Interviewer: One residue stands out at this site: the target's only tryptophan, sitting near the end of a strand with greasy and charged neighbours close by. The protein is a putative Se/S carrier protein-like domain-containing protein from Acidaminobacter, and the sequence may be one domain of it. The binder is an antibody Fv.
Target: MADTYLIATFHTHAGALKFERKLKAVDESCKLMPVPRKISSSCGVCARFSFEDYQDLVFEDLDAVYRVNGQEFLRLWTNEVD
Starting design: VH: QVQLQESGPGLVKPSETLSLTCTVSGGSVSSSYYYWGWIRQPPGKGLEWIGSIDYRGYASYNPSLKSRVTISVDTSKNQFSLKMNSMTAADTAVYYCARIEIAVISLFGPSTPGMKLYWGQGTLVTVSS VL: QSALTQPPSVSGAPGQRVAISCTGSSANFARGNYVHWYQQLPRTAPKLLIYGNDKRASGVPDRFSGSQSGTSASLVITGLQPEDEADYFCQSSTRNLRDLVFGTGTKVTVL

Computed backbone of the complex, before any changes:
Amino acid sequence: MADTYLIATFHTHAGALKFERKLKAVDESCKLMPVPRKISSSCGVCARFSFEDYQDLVFEDLDAVYRVNGQEFLRLWTNEVD
Amino acid sequence: QVQLQESGPGLVKPSETLSLTCTVSGGSVSSSYYYWGWIRQPPGKGLEWIGSIDYRGYASYNPSLKSRVTISVDTSKNQFSLKMNSMTAADTAVYYCARIEIAVISLFGPSTPGMKLYWGQGTLVTVSS
Amino acid sequence: QSALTQPPSVSGAPGQRVAISCTGSSANFARGNYVHWYQQLPRTAPKLLIYGNDKRASGVPDRFSGSQSGTSASLVITGLQPEDEADYFCQSSTRNLRDLVFGTGTKVTVL
Repeated sequence: MADTYLIATFHTHAGALKFERKLKAVDESCKLMPVPRKISSSCGVCARFSFEDYQDLVFEDLDAVYRVNGQEFLRLWTNEVD
Repeated sequence: QVQLQESGPGLVKPSETLSLTCTVSGGSVSSSYYYWGWIRQPPGKGLEWIGSIDYRGYASYNPSLKSRVTISVDTSKNQFSLKMNSMTAADTAVYYCARIEIAVISLFGPSTPGMKLYWGQGTLVTVSS
Repeated sequence: QSALTQPPSVSGAPGQRVAISCTGSSANFARGNYVHWYQQLPRTAPKLLIYGNDKRASGVPDRFSGSQSGTSASLVITGLQPEDEADYFCQSSTRNLRDLVFGTGTKVTVL
């Protein structure tokens, strides 16, 4: 089995904290970590998590969601162009 | 080289359920790099996305059809399927299965654009008494 | 989730240039939410023509080109040939990068 996980990026640091609270509300958790290279984000912090139903948790400050497979990032969701 | 082949009945009576299967060869429905989708096209008209399923069995549906559509995957047969209840004459269309690419950003290589489709041949489904 | 808007038809003589527009919302043209174009010959499945806004699929002649700006995309055919007579569809997605959104389709007629 490949070791895979999800990451979420945000427009602001407050968004990362809000996402962490949203996950806790559904008995999930995340690890806040630096945004990986090549991932563009205005906030330098992302959330590593495994909750597949994340589209139930989307909100204004959520920027993007990726699946991480080794050295590849699969873009699964995006907020906006700008 | 991937190939997609639709199979199922060409004729369905009104109010009955359509069941179609897409058989994948030269690739795997278990791949995390793709969604597996269904699209339809009424004769002489445009394309309508029905829904798609990922390798984990998580489906997403066109909201206008969601109440009567189920998509499933059978990894042992390398197939995915469409079930559409309560068929009417308005559902007469060519039904396509498709492989849908997920965008990839690589740390050490080029990124690939996502959401482009590789299409099956299509199968005409007619809803008639 | 409205369809992307395309003109119903365009026409041109052999050798001429035709352009097909594809217009949608800002989400449909988000950075990372690419526009693709498909050619559909009569009674056949659509086939990928342009992907990632502006890249030609394998085997597609260089007389086909794509572009995207703002909430609009364009497919241009230069040097129009009789075999280019077909339906052309643009396609993008929504924010969830899952739901597909097709254009209304354009019939290209070669005079």
What should a reader know first?

Designer: That nothing here has been measured in a laboratory: the structures and the binding verdicts are all computed predictions, and whether any design really binds is unknown. Numbers run sequentially along each chain. H: and L: mark the binder's heavy and light chains; residues without a prefix belong to the target. At the start, L:Arg95 and L:Leu97 lie against Trp77, while the third heavy-chain loop pairs backbone to backbone with Gln71, Phe73 and Arg75. H:Arg56 forms a salt bridge with Glu52.

Interviewer: The first step makes four swaps: H:tyrosine 35 to phenylalanine, H:arginine 56 to lysine, H:isoleucine 105 to asparagine and L:arginine 31 to tyrosine. How does it fare?

Designer: Predicted binding is greatly reduced, so the starting design stays the baseline. H:Ile105 packs against Ile39 and Tyr66, and H:Arg56 holds Glu52; H:Tyr35 and L:Arg31 make only marginal contacts. The model cannot place the changed binder reliably, so its new contacts are unknown. Polar asparagine may suit the greasy spot at H:105 poorly, but four swaps together prove nothing about one.

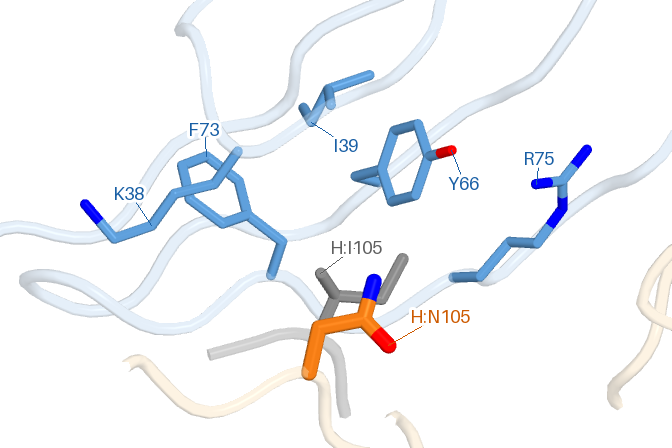
H:isoleucine 105 to asparagine, with target Lys38, Ile39, Tyr66, Phe73 and Arg75; the old side chain is gray, the new one orange and the target blue. Only one of the repeated predictions is pictured each time, with dashes for its possible hydrogen bonds; some don't hold up in repeat predictions, and the text doesn't count them.

Interviewer: Next comes a single swap in the first light-chain loop, L:alanine 30 to lysine. What happens?

Designer: It is superior by the score, and lysine joins the baseline. The alanine packs on Glu80, whereas the lysine has no steady contact of its own. Elsewhere, H:Arg56 gains a hydrogen bond to the backbone of Glu52 and H:Tyr58 reaches Gln55, while L:Arg95 gives up its contacts with Trp77 and Thr78. These shifts don't clearly explain the gain; a positive charge near acidic Glu80 and Asp82 may help.

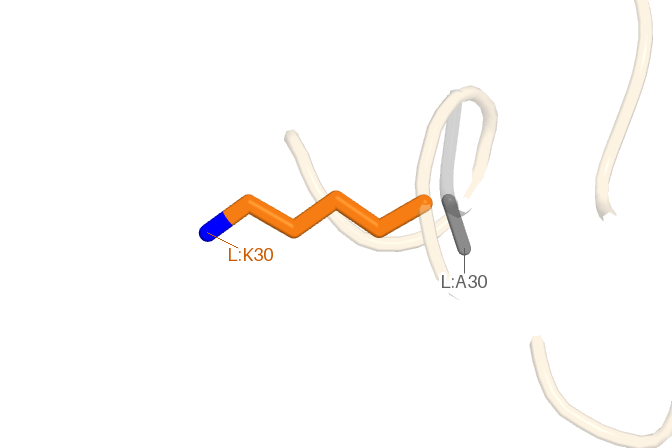
L:alanine 30 to lysine, with the old binder laid onto the new pose and no target residue close enough to be drawn.

Interviewer: The following step pairs H:tyrosine 55 to phenylalanine with H:leucine 107 to methionine. Does the pair matter?

Designer: Hardly: the modelled interaction stays about as strong, and neither swap is carried forward. H:Tyr55 packs on Arg67 and hydrogen-bonds to it; phenylalanine keeps only the packing. At H:107, methionine still packs on Gln71 and Phe73 and keeps the backbone pairing with Gln71, but the backbone bond to Lys38 goes. Both newcomers are nonpolar and large enough to keep their packing, which may be why so little changes.

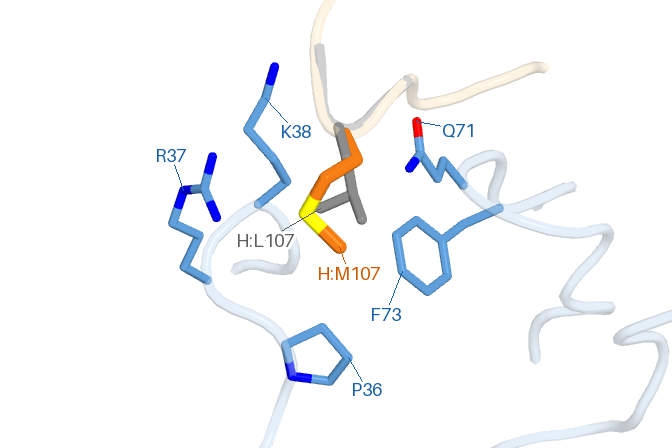
H:leucine 107 to methionine, with target Pro36, Arg37, Lys38, Gln71 and Phe73.

Interviewer: Now four light-chain swaps at once: L:glycine 32 to leucine, L:threonine 94 to valine, L:arginine 95 to glycine and L:arginine 98 to isoleucine. What is the verdict?

Designer: The modelled interface deteriorates, and the baseline stands. L:Arg95 packs on Glu80, bonds to its backbone and forms a salt bridge with Asp82; glycine keeps only a backbone bond to Thr78. There are gains too: L:Leu32 packs on Arg75, and L:Ile98 packs on Leu76 and Trp77. L:Val94 sits much as the threonine did. Losing the whole arginine side chain beside acidic residues may outweigh the new greasy contacts, though the step cannot isolate it.

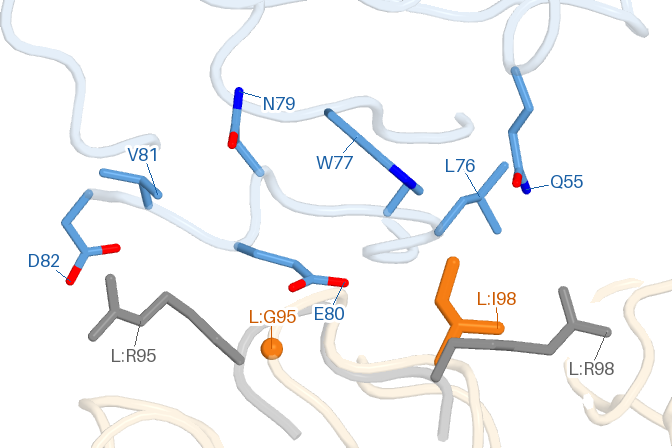
L:arginine 95 to glycine and L:arginine 98 to isoleucine, with target Gln55, Leu76, Trp77, Asn79, Glu80, Val81 and Asp82.

Interviewer: Then position L:95 is tried alone, arginine 95 to asparagine. Does a smaller polar residue serve?

Designer: Not by this prediction: the swap is expected to reduce affinity, and arginine remains. Asparagine packs on Trp77 and Glu80 and bonds to Thr78, but the salt bridge with Asp82 is gone. L:Arg31 picks up a salt bridge to Asp82 instead, while H:Tyr58 loses touch with Gln55. Asparagine is both shorter and uncharged, so either lost reach or lost charge could be to blame.

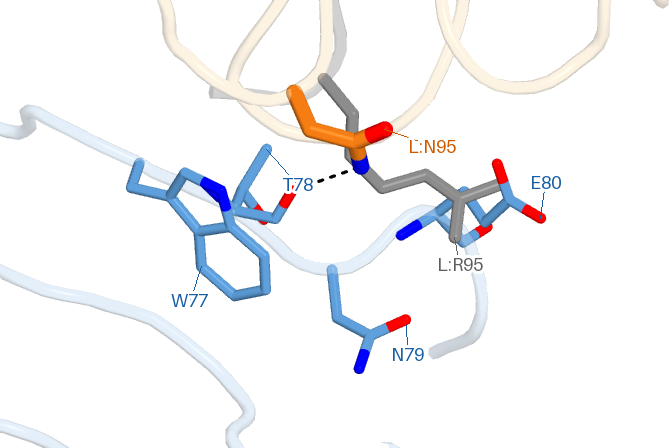
L:arginine 95 to asparagine, with the old binder laid onto the new pose and target Trp77, Thr78, Asn79 and Glu80.

Interviewer: The next step returns to the third heavy-chain loop with one swap, H:isoleucine 102 to methionine. How does the model judge it?

Designer: As inferior by the score, so isoleucine stays in the baseline. H:Ile102 packs on both Leu74 and Leu76, and the methionine holds only Leu76. Across the interface, L:Arg95 loses its salt bridge with Asp82, and L:Asn96 lets go of Glu80. The lost greasy contact with Leu74 is a likely contributor.

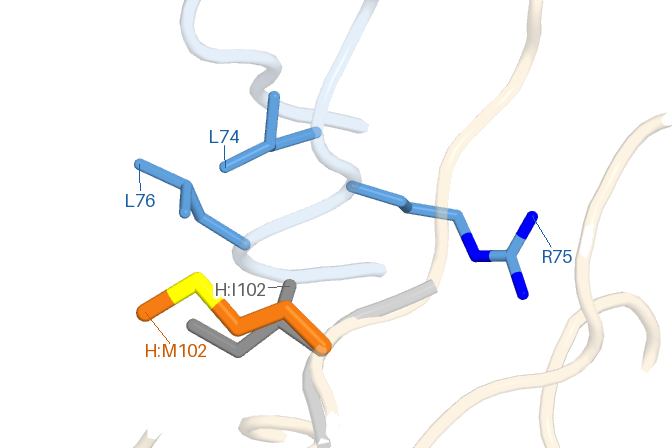
H:isoleucine 102 to methionine, with target Leu74, Arg75 and Leu76.

Interviewer: H:tyrosine 55 to phenylalanine comes back, this time alongside H:phenylalanine 108 to asparagine. What does the combination do?

Designer: Predicted binding is improved, and both swaps enter the baseline. H:Phe55 again packs on Arg67 without the tyrosine's hydrogen bond. H:Phe108 packs on Gln71, while asparagine makes a hydrogen bond to it. That polar match may favour asparagine, but the two swaps arrive together, so the credit stays shared. The gain comes despite light-chain losses around Glu80.

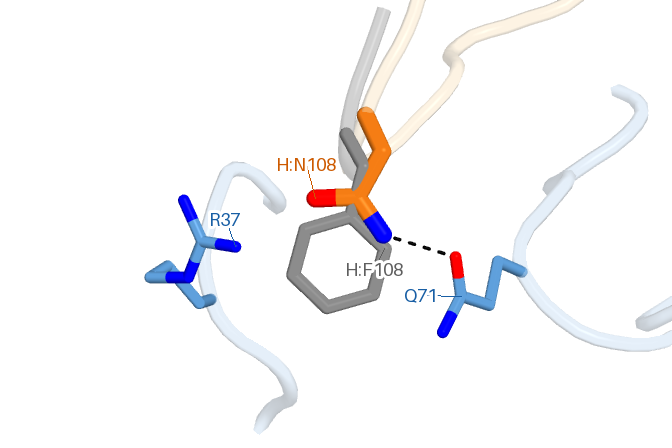
H:phenylalanine 108 to asparagine, with target Arg37 and Gln71.

Interviewer: A broader step follows: H:tyrosine 58 to glutamine, H:isoleucine 102 to methionine, H:alanine 103 to threonine and L:leucine 97 to alanine. Where does that lead?

Designer: To a stronger modelled interaction, and all four swaps are carried forward. This time H:Met102 keeps both Leu74 and Leu76. H:Thr103 retains the backbone pairing with Arg75 and adds packing on it. L:Ala97 gives up Arg75 but still packs on Thr78, and H:Gln58 is as peripheral as the tyrosine it replaces. Threonine's larger side chain may help by covering Arg75, though this step alone cannot show it.

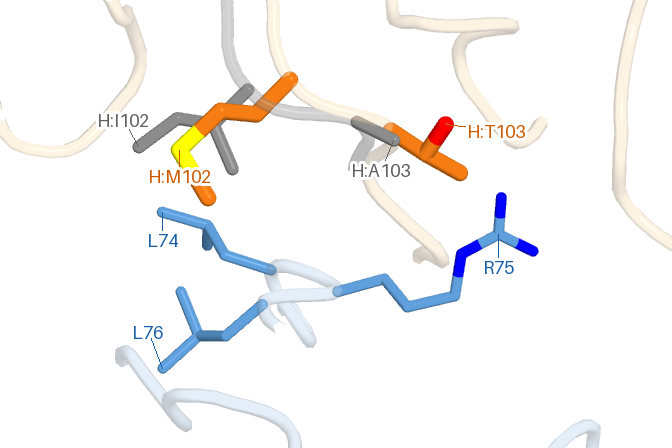
H:isoleucine 102 to methionine and H:alanine 103 to threonine, with target Leu74, Arg75 and Leu76.

Interviewer: The next step tests that position by itself, H:threonine 103 to alanine. What does it reveal?

Designer: The modelled interaction gets weaker, and threonine is kept. The backbone pairing with Arg75 survives; the packing on Arg75 does not. With nothing else swapped, the comparison supports the threonine side chain itself, probably because alanine is too small to cover the arginine.

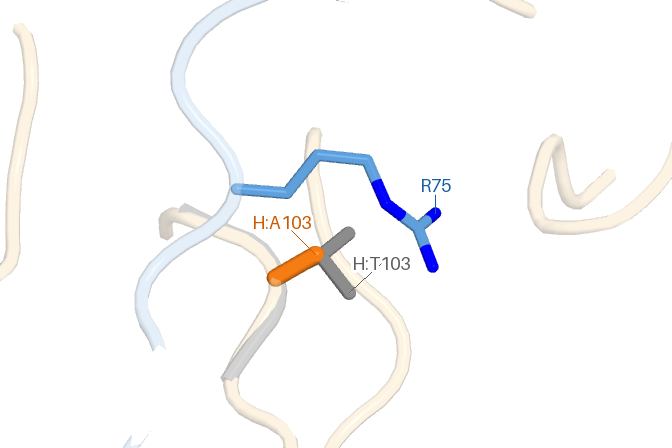
H:threonine 103 to alanine, with target Arg75.

Interviewer: What about a much larger residue there? This step joins H:threonine 103 to tyrosine with H:leucine 107 to histidine.

Designer: The pair is expected to reduce affinity, and the baseline is unchanged. H:Tyr103 keeps both the packing on Arg75 and the backbone pairing. H:His107 still pairs with Gln71 and packs on it, but loses the leucine's packing on Phe73 and its backbone bond to Arg37. Histidine is more polar than leucine and may suit Phe73 less well; tyrosine's share of the blame stays open.

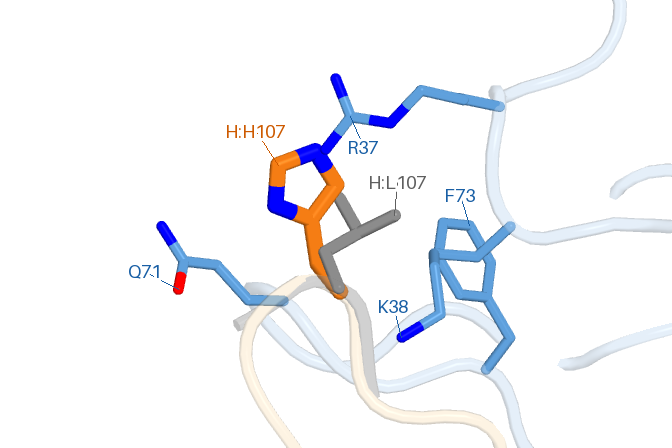
H:leucine 107 to histidine, with target Arg37, Lys38, Gln71 and Phe73.

Interviewer: Close by, a single swap turns H:glycine 109 to isoleucine. Is there room for it?

Designer: The modelled interface deteriorates, so glycine stays. Yet the backbone bond to Lys38 is still there, and the only listed loss is a distant one, from L:Arg31 to Ser40. The contacts therefore don't explain the result. Isoleucine's bulk may disturb the loop, but that is a guess.

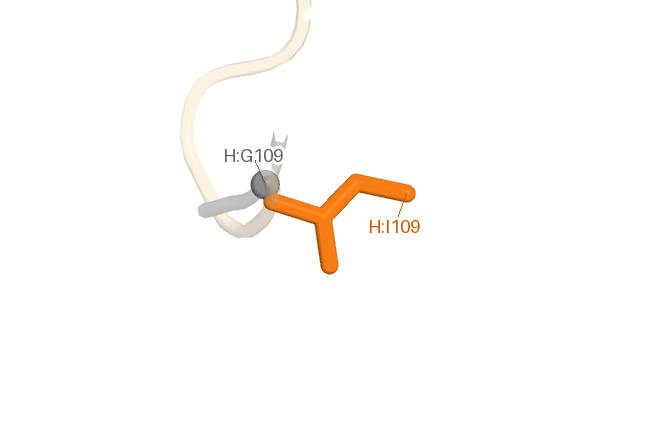
H:glycine 109 to isoleucine, with no target residue close enough to be drawn.

Interviewer: H:arginine 56 to lysine, part of the opening step, now gets a trial alone. What does it do?

Designer: Predicted binding is essentially unchanged, and the baseline keeps arginine. H:Arg56 packs on Glu52 and forms a salt bridge with it, although it also sits near the like-charged Arg67. Lysine keeps the packing without the salt bridge. Its positive charge may still suit acidic Glu52 well enough.

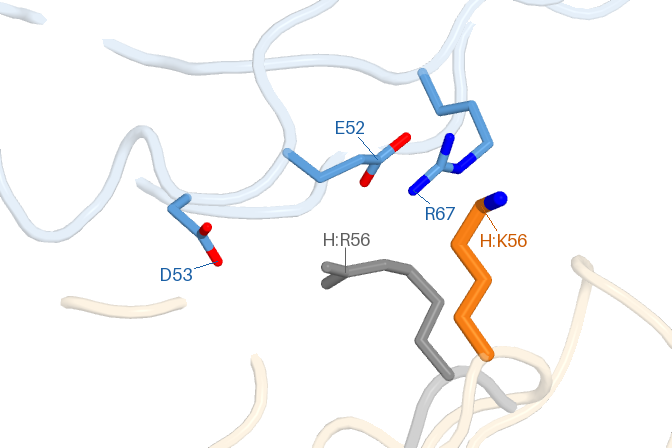
H:arginine 56 to lysine, with target Glu52, Asp53 and Arg67.

Interviewer: Back to L:95, with arginine 95 to phenylalanine. Can an aromatic ring stand in for the charge?

Designer: By this prediction it about breaks even, and arginine remains in the baseline. In the current pose L:Arg95 packs on Glu80 and forms a salt bridge with it. Phenylalanine gives up the salt bridge, packs on Asn79 as well as Glu80, and gains a backbone bond to Thr78. Its size may compensate for the missing charge, something the smaller asparagine does not manage.

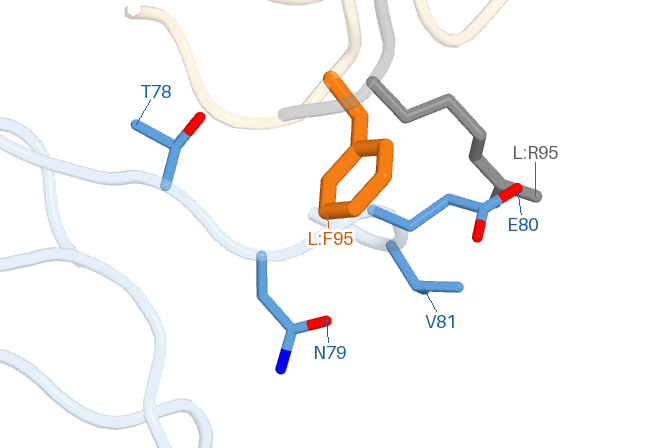
L:arginine 95 to phenylalanine, with target Thr78, Asn79, Glu80 and Val81.

Interviewer: Four swaps come next: H:serine 32 to glycine, H:threonine 103 to proline, L:glycine 32 to proline and L:asparagine 33 to glycine. How do they do together?

Designer: They are inferior by the score, and none is adopted. H:Pro103 keeps its packing and backbone pairing with Arg75, but L:Pro32 loses the glycine's backbone bond to that residue. H:Ser32 and L:Asn33 contribute little before or after. Further off, H:Phe55 drops Arg67 and H:Ile105 drops Tyr66. Proline's rigid ring may disturb the light-chain loop, though no swap here is isolated.

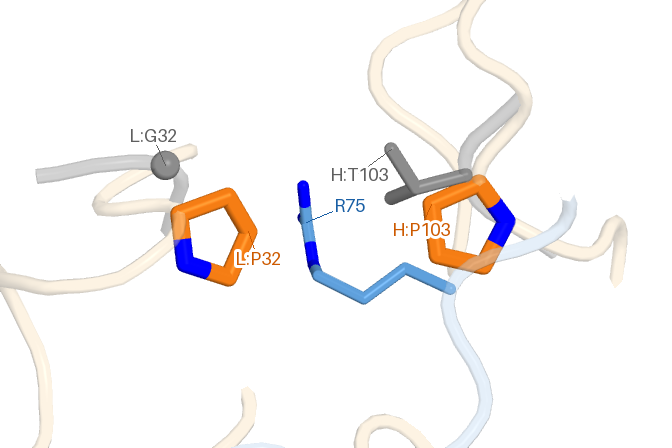
H:threonine 103 to proline and L:glycine 32 to proline, with target Arg75.

Interviewer: Another group: H:tyrosine 33 to phenylalanine, H:isoleucine 105 to alanine, L:glycine 32 to valine and L:arginine 95 to histidine. What does the model say?

Designer: Predicted binding is greatly reduced, and the baseline holds. H:Tyr33 bonds to Asn69 and Glu72, H:Ile105 packs on Lys38, Ile39 and Tyr66, L:Gly32 has its backbone bond to Arg75, and L:Arg95 pairs with Glu80. Afterwards the binder's placement is too uncertain to read any contacts. Alanine may be too small to fill the space at H:105, but the blame cannot be divided.

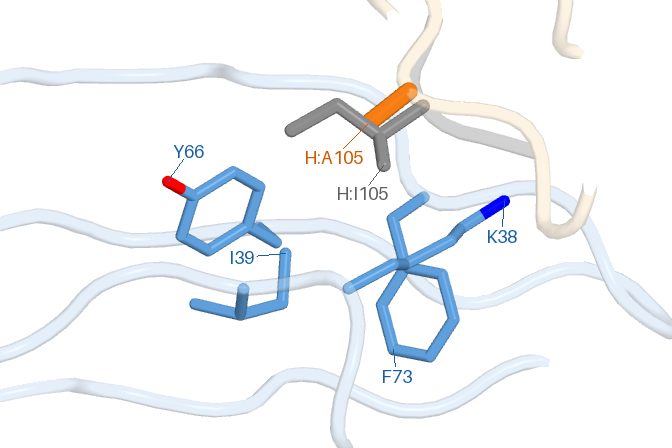
H:isoleucine 105 to alanine, with target Lys38, Ile39, Tyr66 and Phe73.

Interviewer: One swap now keeps the charge but changes its carrier: L:lysine 30 to arginine. Any difference?

Designer: None to speak of; the modelled interaction is about as strong, and lysine stays. It bonds to Thr78 and to the backbone of Asn79, and packs on Asp82. Arginine packs on Glu80 instead, while L:Arg95 gains a backbone bond to Thr78. Since both side chains are positive, either may suit this acidic corner.

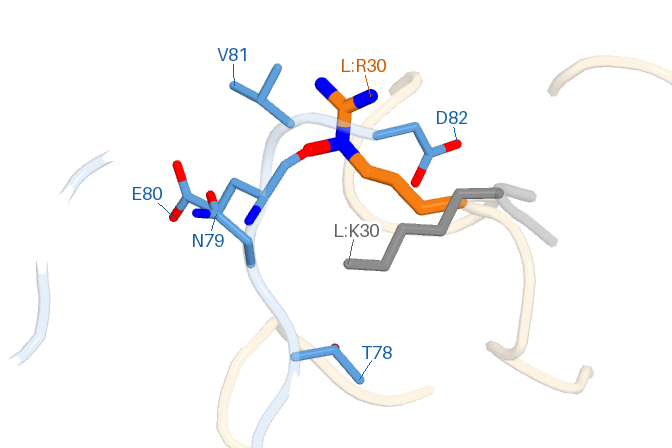
L:lysine 30 to arginine, with target Thr78, Asn79, Glu80, Val81 and Asp82.

Interviewer: And H:isoleucine 105 to leucine, a close relative of the original?

Designer: Even that is expected to reduce affinity, so isoleucine stays. Leucine still packs on Ile39 and Tyr66, adds Phe73 and keeps the backbone pairing there, but it loses Lys38. H:Asn108 even gains a bond to Arg37. The two side chains are equally greasy and similar in size, so the difference may lie in their shape.

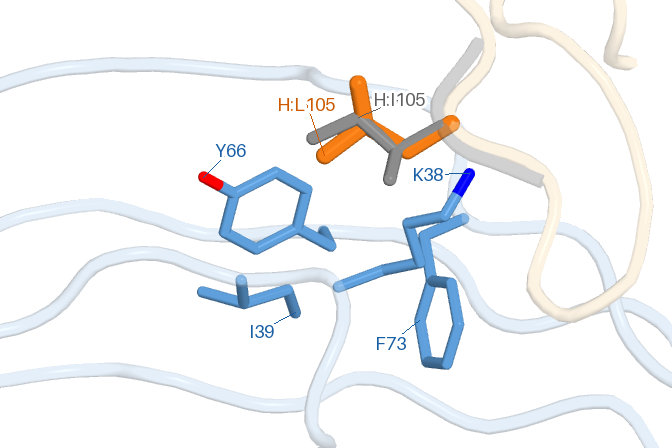
H:isoleucine 105 to leucine, with target Lys38, Ile39, Tyr66 and Phe73.

Interviewer: That was the last step. Which design stands at the end?

Designer: The baseline from the four-swap step that brings in H:Thr103. It carries L:Lys30, H:Phe55, H:Asn108, H:Gln58, H:Met102, H:Thr103 and L:Ala97, and its predicted binding is far better than the starting design's.
Final design: VH: QVQLQESGPGLVKPSETLSLTCTVSGGSVSSSYYYWGWIRQPPGKGLEWIGSIDFRGQASYNPSLKSRVTISVDTSKNQFSLKMNSMTAADTAVYYCARIEMTVISLNGPSTPGMKLYWGQGTLVTVSS VL: QSALTQPPSVSGAPGQRVAISCTGSSANFKRGNYVHWYQQLPRTAPKLLIYGNDKRASGVPDRFSGSQSGTSASLVITGLQPEDEADYFCQSSTRNARDLVFGTGTKVTVL

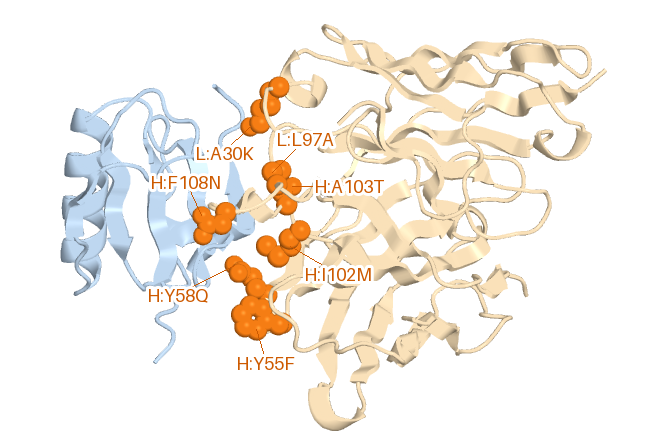
The whole final complex, with the target pale blue, the binder pale orange and the side chains that differ from the start as orange spheres.

Interviewer: So what does this target want from a binder?

Designer: The predictions favor a third heavy-chain loop that pairs along the strand from Gln71 to Arg75. H:105 wants isoleucine against Ile39 and Tyr66: leucine alone weakens the prediction, and the steps containing asparagine or alanine fare far worse. H:103 favors threonine over alanine, to cover Arg75; tyrosine and proline appear only in losing groups. H:102 needs a greasy side chain that reaches both Leu74 and Leu76. H:107 seems to want one too, for Phe73, and asparagine at H:108 looks suited to Gln71, though neither is proven alone.

Interviewer: And around the edges?

Designer: Near Glu80 and Asp82, a positive charge at L:30 is favored, as lysine or arginine. L:95 takes arginine or phenylalanine about equally, while asparagine is worse. At H:56, arginine and lysine score alike beside Glu52. The things to avoid are bulk at H:109, small side chains at L:95, and any casual change at H:105.